Tuning a nanobody against a bacterial response regulator

The target was a response regulator from Alphaproteobacteria, possibly a single domain of the full protein: MRTIAVVDDSPSMLQGLGRLLSAHGFHVRTFASAEAFLEAYVECEADCLLLDIHLGGISGIDLQRQLIALGSELPVIMMTAIHNEVTRQEAFDAGCVAYLKKPFLSKLLIDAIGRIP

The starting binder was a nanobody: EVQLVESGGGLVQPGGSLRLSCAASGFKHFSRNSIGWVRRAPGKGEELVARIIIRPGETYYADSVKGRFTISADISKNTAYLQMNSLRVEDTAVYYCARLSLRATSPSDARIWGQGTLVTVSS

Predicted starting complex, target first:
Amino acid sequence: MRTIAVVDDSPSMLQGLGRLLSAHGFHVRTFASAEAFLEAYVECEADCLLLDIHLGGISGIDLQRQLIALGSELPVIMMTAIHNEVTRQEAFDAGCVAYLKKPFLSKLLIDAIGRIP
Amino acid sequence: EVQLVESGGGLVQPGGSLRLSCAASGFKHFSRNSIGWVRRAPGKGEELVARIIIRPGETYYADSVKGRFTISADISKNTAYLQMNSLRVEDTAVYYCARLSLRATSPSDARIWGQGTLVTVSS
Repeated sequence: MRTIAVVDDSPSMLQGLGRLLSAHGFHVRTFASAEAFLEAYVECEADCLLLDIHLGGISGIDLQRQLIALGSELPVIMMTAIHNEVTRQEAFDAGCVAYLKKPFLSKLLIDAIGRIP
Repeated sequence: EVQLVESGGGLVQPGGSLRLSCAASGFKHFSRNSIGWVRRAPGKGEELVARIIIRPGETYYADSVKGRFTISADISKNTAYLQMNSLRVEDTAVYYCARLSLRATSPSDARIWGQGTLVTVSS
């Protein structure tokens, strides 16, 4: 069973994604901030990180950069309600494996997770 | 189940050396871990003597052991090591391997403890 970590500062988004991913057979850990995820990084043992770019504290792109500096191979799927080519390019330059515009169809998310080996 | 098993403790003369090993099992992603040693001596509190963030290899040492102790890890063996050189009587303690929060500097950052291994430094 794969563990999906979800970082988003919206409580309703965390709840909805938690229910969706659990219904598809994933173990889900939700975090309201990048800082909370970093605190749990060692114990979480996530297989994939679903990461909102625009967070109140450390941004999603900055979190991804910190993970790369730690030598992490954790696959990251970025999501954002505010999307443009500059932000998209920054996300891929930071090493994300997929980029989802909010709102997105559940199928797009599940398919993106399925492409992770 | 996540477990840490220490080995390598024993009796050694002052100035001697010992190498402690901490074999980890049950970890899904060993290389993400922060692993270290906490020691407890009779009549003293606990002290985090060394910690390594396995990848990228960032280390922490207590002032009391800097220059004498070296922490390292072998990802292929899921094992961390503490090389203890120039041992002193004051290093006598039970040494516990611990899984720590990411950038731990205190025993209170330990999340999972091993069983402990006794190191005795005596003439």

Residues are numbered sequentially along each chain, not by an antibody scheme. All structures and effects on binding came from computational prediction, not from measurement.

The site on the target combined acidic and hydrophobic surfaces. A helix bearing L38, E39, Y41, V42 and E43 led into a loop with E45, A46 and D47. Nearby, L70 lay in another helix, followed by a loop running through G71 and L74.

In the starting model, the binder's CDR1 loop placed K28 and H29 against target E45 and D47, R32 against target Y41 and L74, and N33 against target V42. In CDR2, R55 and P56 met the region around target L70. In CDR3, R99, L102 and R111 faced mainly the helix carrying target V42. Each design was made from the best one so far, called the reference, and compared with it.

In the H29Y/S34V variant, predicted recognition of the target was greatly improved over the starting design. Both substitutions lay in CDR1. Tyrosine kept the histidine's contacts: packing and a backbone hydrogen bond with target E45, and a hydrogen bond to target D47. Valine, like serine, only grazed target V42. Elsewhere, binder R99 lost its salt bridge to target E45, and binder L102 came off target V42. A larger ring and a more hydrophobic side chain may have fitted better, but the contacts did not explain the gain. The pair was carried forward.

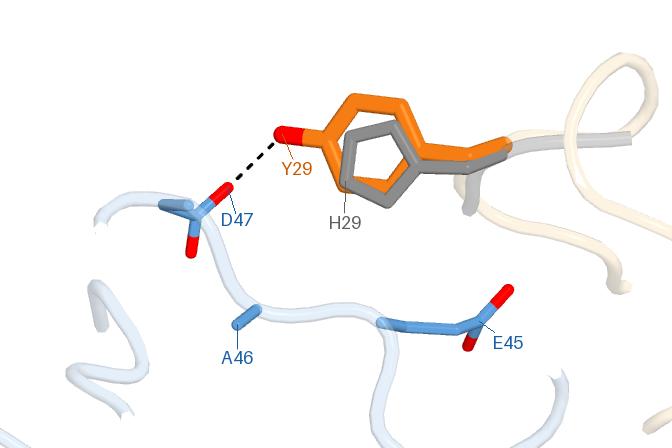
H29Y beside target E45, A46 and D47, with the old side chain in gray, the new one in orange and target residues in blue. These views use one predicted model apiece and draw its polar contacts as dashes; some don't hold up in repeat predictions, and the text doesn't count them.

P56S made the nanobody bind much worse in the prediction. In CDR2, proline had rested against target L70. Serine did too, and added a backbone-to-backbone hydrogen bond with it, while binder R99 stopped packing against target E43. The new bond was evidently not enough, perhaps because this version of the loop relied on proline's rigidity. The reference kept P56.

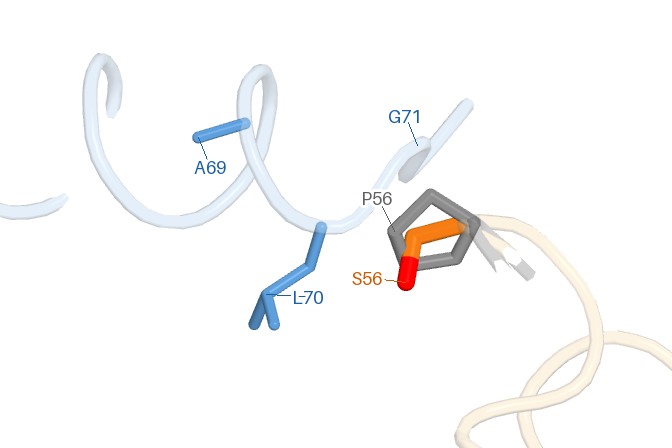
P56S with target A69, L70 and G71.

Once R111S was introduced, the modelled interaction persisted essentially unaltered. This CDR3 arginine had formed salt bridges with target E39 and E43 in the starting model, but had no lasting contact in the reference. Serine had none either, so there was probably little to lose. The substitution was not kept.

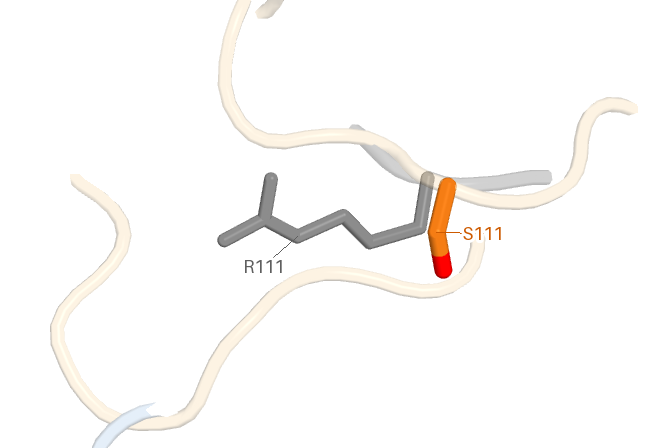
R111S, with no target residue near enough to be drawn.

In the R32M variant, computed recognition was far poorer than in the reference. The CDR1 arginine had lain against target Y41 and L74 while hydrogen bonding to the backbone of target A46. Methionine offers a long, flexible chain but cannot donate that bond, a plausible reason for the drop. The variant could not be placed reliably on the target, and R32 stayed.

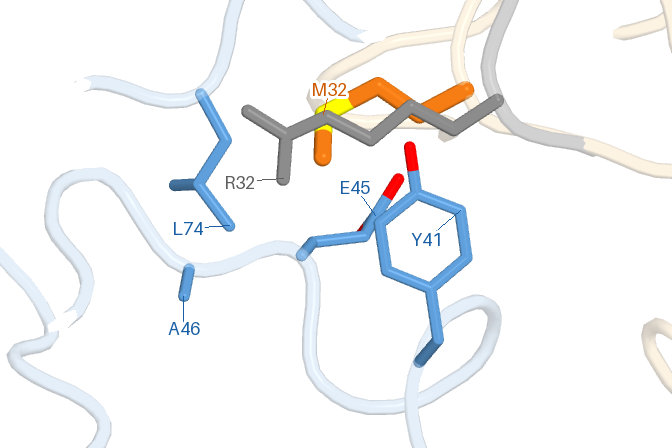
R32M among target Y41, E45, A46 and L74.

Y29H/P56S was predicted to make the nanobody bind much worse. It removed the tyrosine beside target E45 and D47 along with the proline on target L70. No dependable model of the complex emerged, so the new contacts were unknown. P56S had already been costly in this same reference, leaving the histidine's share unclear. Neither substitution was retained.

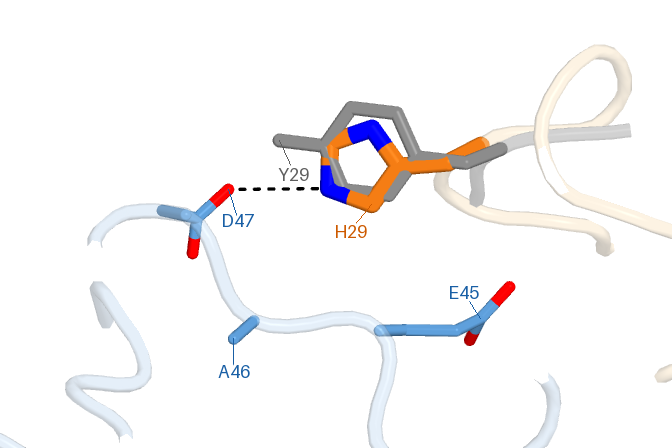
Y29H next to target E45, A46 and D47.

Once S101R was introduced, the predicted interaction strengthened. Serine at this CDR3 position had made no consistent contact, whereas arginine formed a salt bridge with target E39. Its length and positive charge probably let it engage an acid that serine could not reach. This design became the reference.

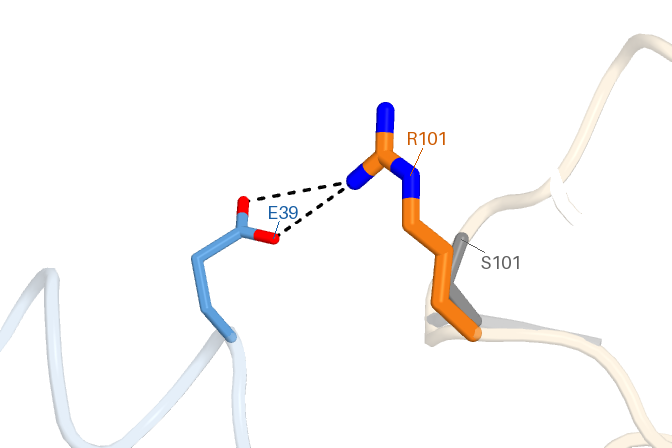
S101R and target E39.

In the R55G/P56S variant, modelled recognition improved over the reference. Binder R55 had packed against target G71 and formed a salt bridge with target E73, while glycine merely brushed target L70 and G71. Serine again kept the packing on target L70 and added a bond between the backbones, and binder I53 now settled against that leucine too.

P56S alone had been harmful, so its setting appeared to matter. Serine has the backbone NH that proline lacks, and a flexible glycine next door may have let CDR2 make the new bond without strain. R55G was not tried alone, however, and the binder had also gained R101 in the meantime. Both substitutions were carried forward.

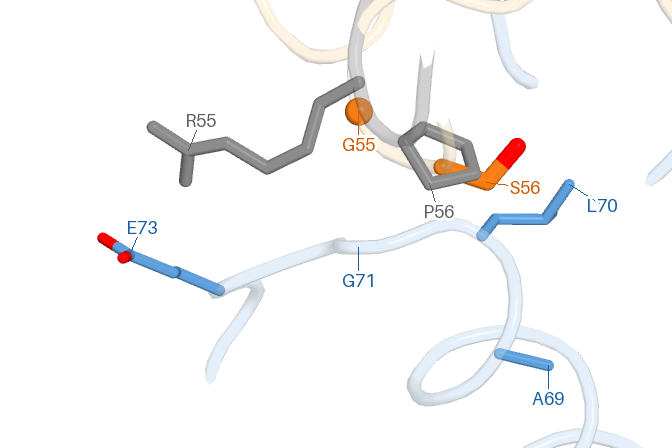
R55G/P56S with target A69, L70, G71 and E73.

R111Q made no appreciable difference to predicted binding. Arginine had no stable contact, and glutamine only skimmed target V42 and E43. Backbone hydrogen bonds between binder Y29 and target E45, and between binder R99 and target V42, disappeared without evident cost. The reference stayed as it was.

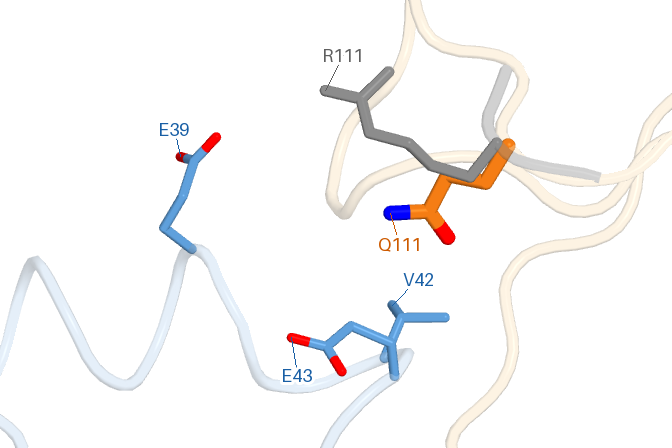
R111Q near target E39, V42 and E43.

Once G55M/L102E was introduced, the computed interaction weakened sharply, and the binder's position became uncertain. In the reference, L102 of CDR3 sat against target L38 and L70, while G55 lay at the edge of the interface. Putting a charged glutamate against leucines, near an already acidic surface, was a likely problem. Methionine could also have restricted CDR2, and the two effects could not be separated. Both substitutions were dropped.

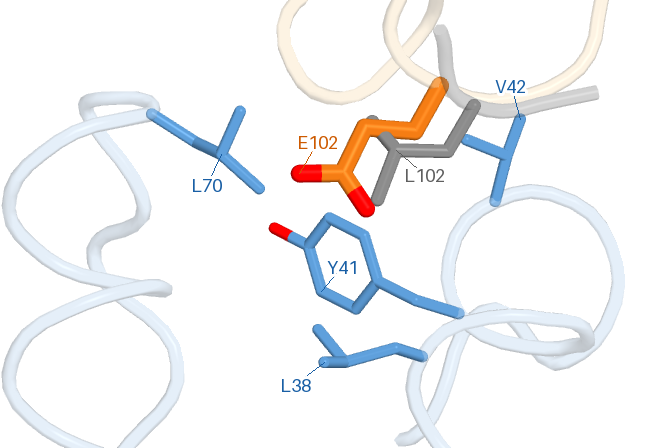
L102E with target L38, Y41, V42 and L70.

In the K28H/R32M variant, predicted recognition was far poorer, with no trustworthy bound arrangement. Binder K28 had supplied packing and a backbone hydrogen bond at target E45, plus a salt bridge to target D47. Histidine is shorter and mostly neutral, so together the substitutions stripped positive charge from CDR1 where it faced an acidic loop. R32M had been very damaging alone, so the cost of K28H was unresolved. The design was set aside.

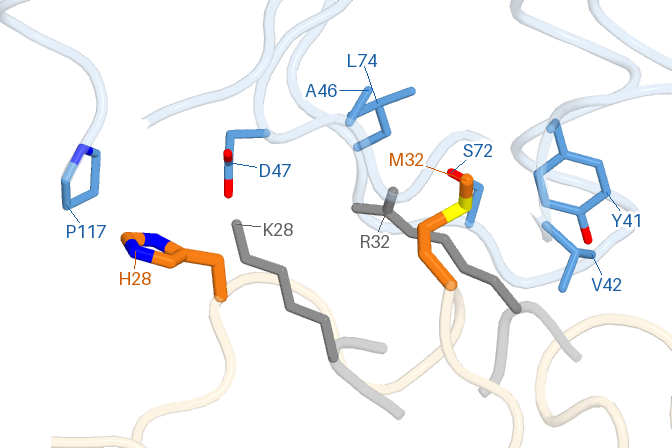
K28H/R32M with surrounding target residues, including Y41, A46, D47 and L74.

V34L/I53L made the nanobody bind much worse in the model. By this stage, binder V34 packed against target V42, and leucine lost that contact. At position 53, leucine still met target L70. Binder L102, meanwhile, left target L38 and L70 for V42. Valine and isoleucine branch closer to the backbone than leucine does, so these mild-looking changes may have disturbed a fit that depended on shape. Neither was kept.

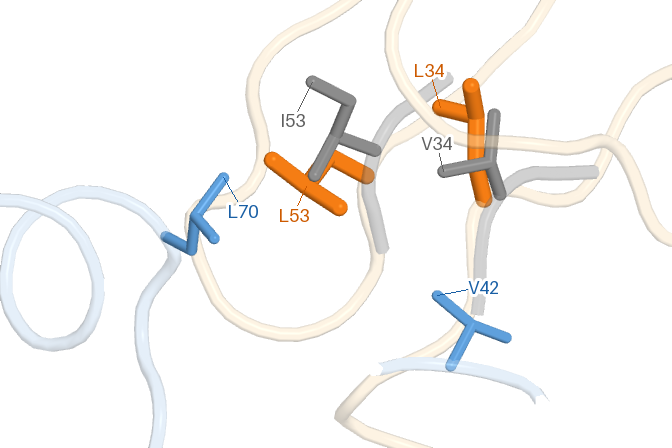
V34L/I53L with target V42 and L70.

Once Y29H was introduced alone, the predicted interaction weakened. Histidine still packed against target E45 and hydrogen bonded to target D47, but lacked the backbone bond to E45. That bond had also vanished with R111Q at no clear cost, so it was an incomplete explanation, and tyrosine's larger ring may have mattered more. This reversal supported a contribution from Y29 itself, which remained in the reference.

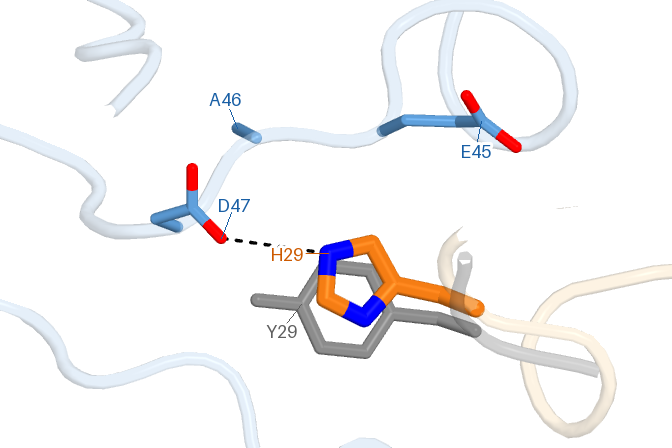
Y29H alongside target E45, A46 and D47.

In the L102F variant, computed recognition was poorer than in the reference. Phenylalanine kept leucine's contacts with target L38 and L70 and also reached target Y41, while binder Y29 lost its backbone bond to target E45. The bulkier ring may have nudged the binder out of its preferred seating despite the added packing. Leucine was retained.

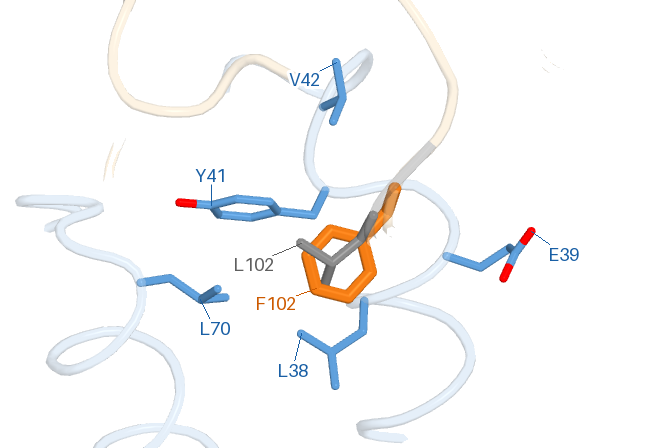
L102F among target L38, E39, Y41, V42 and L70.

R32Y/L100A was predicted to make the nanobody bind much worse. Tyrosine preserved the packing on target Y41 and L74 and added target E45, but lost arginine's hydrogen bond to the target A46 backbone. The rest of CDR1 adjusted: Y29 gained packing on target D47, N33 engaged target V42 and E45, and V34 lost its hold on target V42. Position 100 in CDR3 hardly touched target V42 with either side chain. Taken with R32M, this suggested that packing could not replace arginine's charged, hydrogen-bonding tip, although L100A may have contributed. The reference was unchanged.

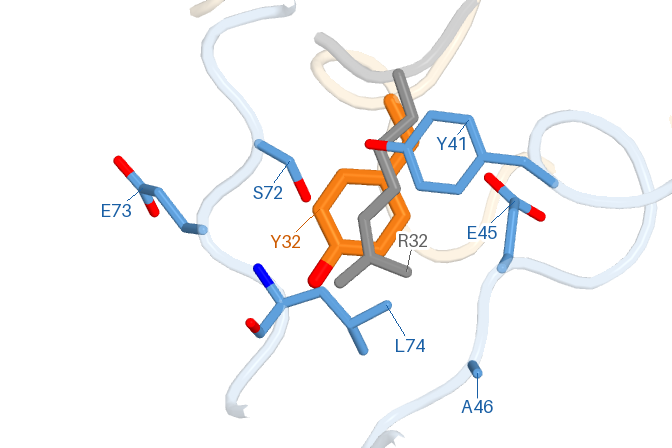
R32Y with nearby target residues, including Y41, E45, A46 and L74.

Once K28N/I53L was introduced, the modelled interaction weakened. Asparagine kept lysine's contacts with target E45 and added a hydrogen bond there, but gave up the salt bridge to target D47. Leucine at binder position 53 made only glancing contact with target L70. The lost charge, the looser packing or both could have been responsible, and the pair was discarded.

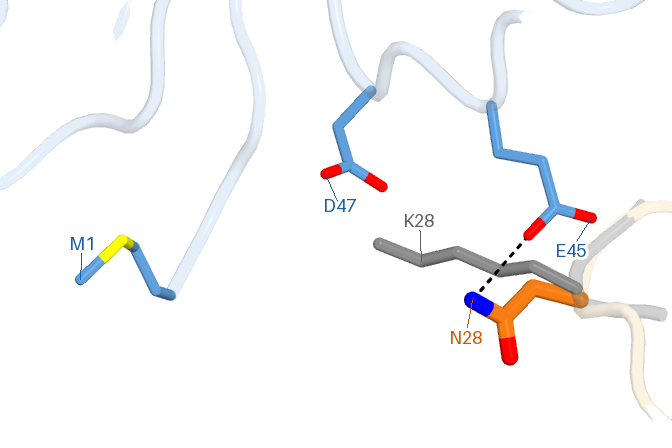
K28N with target M1, E45 and D47.

In the R99G/R101A variant, predicted recognition was poorer than in the reference. Binder R99 had lain along target V42 and E43 and hydrogen bonded to the V42 backbone, while binder R101 had packed and paired with target E39. Neither small replacement held a contact. Binder V34 also came off target V42, and binder L102 off target L38, suggesting that the arginines helped seat the neighboring hydrophobic residues. Both arginines stayed.

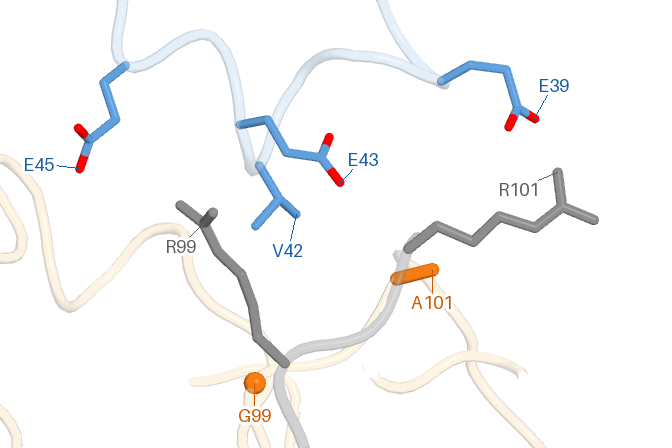
R99G/R101A facing target E39, V42, E43 and E45.

The best design overall carried H29Y/S34V/R55G/P56S/S101R. Its predicted binding was far better than that of the starting nanobody, and its interface was modelled with confidence.

Its sequence was: EVQLVESGGGLVQPGGSLRLSCAASGFKYFSRNVIGWVRRAPGKGEELVARIIIGSGETYYADSVKGRFTISADISKNTAYLQMNSLRVEDTAVYYCARLRLRATSPSDARIWGQGTLVTVSS

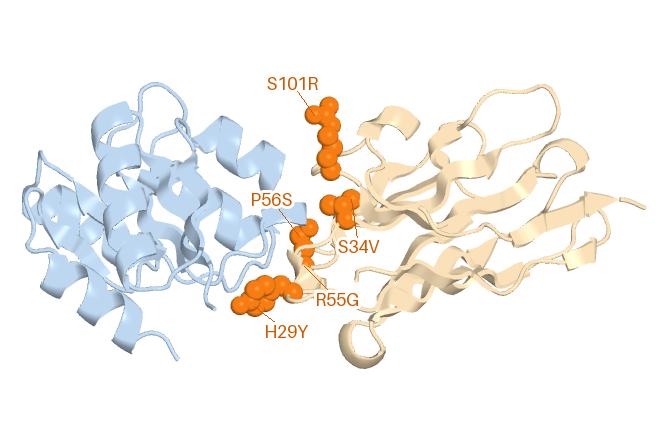
The final complex, with the target in pale blue, the binder in pale orange and side chains that differ from the start as orange spheres.

The predictions favored a binder that met this target's acidic surface with long, positively charged side chains: K28 at target D47, R101 at target E39, and R99 along target V42 and E43. Binder R32 appeared especially important, combining packing on target Y41 and L74 with a bond to the A46 backbone. At binder position 29, tyrosine was preferred to histidine beside target E45 and D47.

On the hydrophobic surface, the predictions favored modest aliphatic side chains: V34 on target V42, I53 on target L70, and L102 on target L38 and L70. Binder S56, bonded to the backbone of target L70, was favored only in the company of G55, while position 111 tolerated both serine and glutamine. The changes to avoid were replacing R32, enlarging L102 to phenylalanine and introducing S56 beside R55. Paired substitutions also argued, less directly, against removing the other interface positive charges, putting an acid at 102, or using leucine at 34 and 53.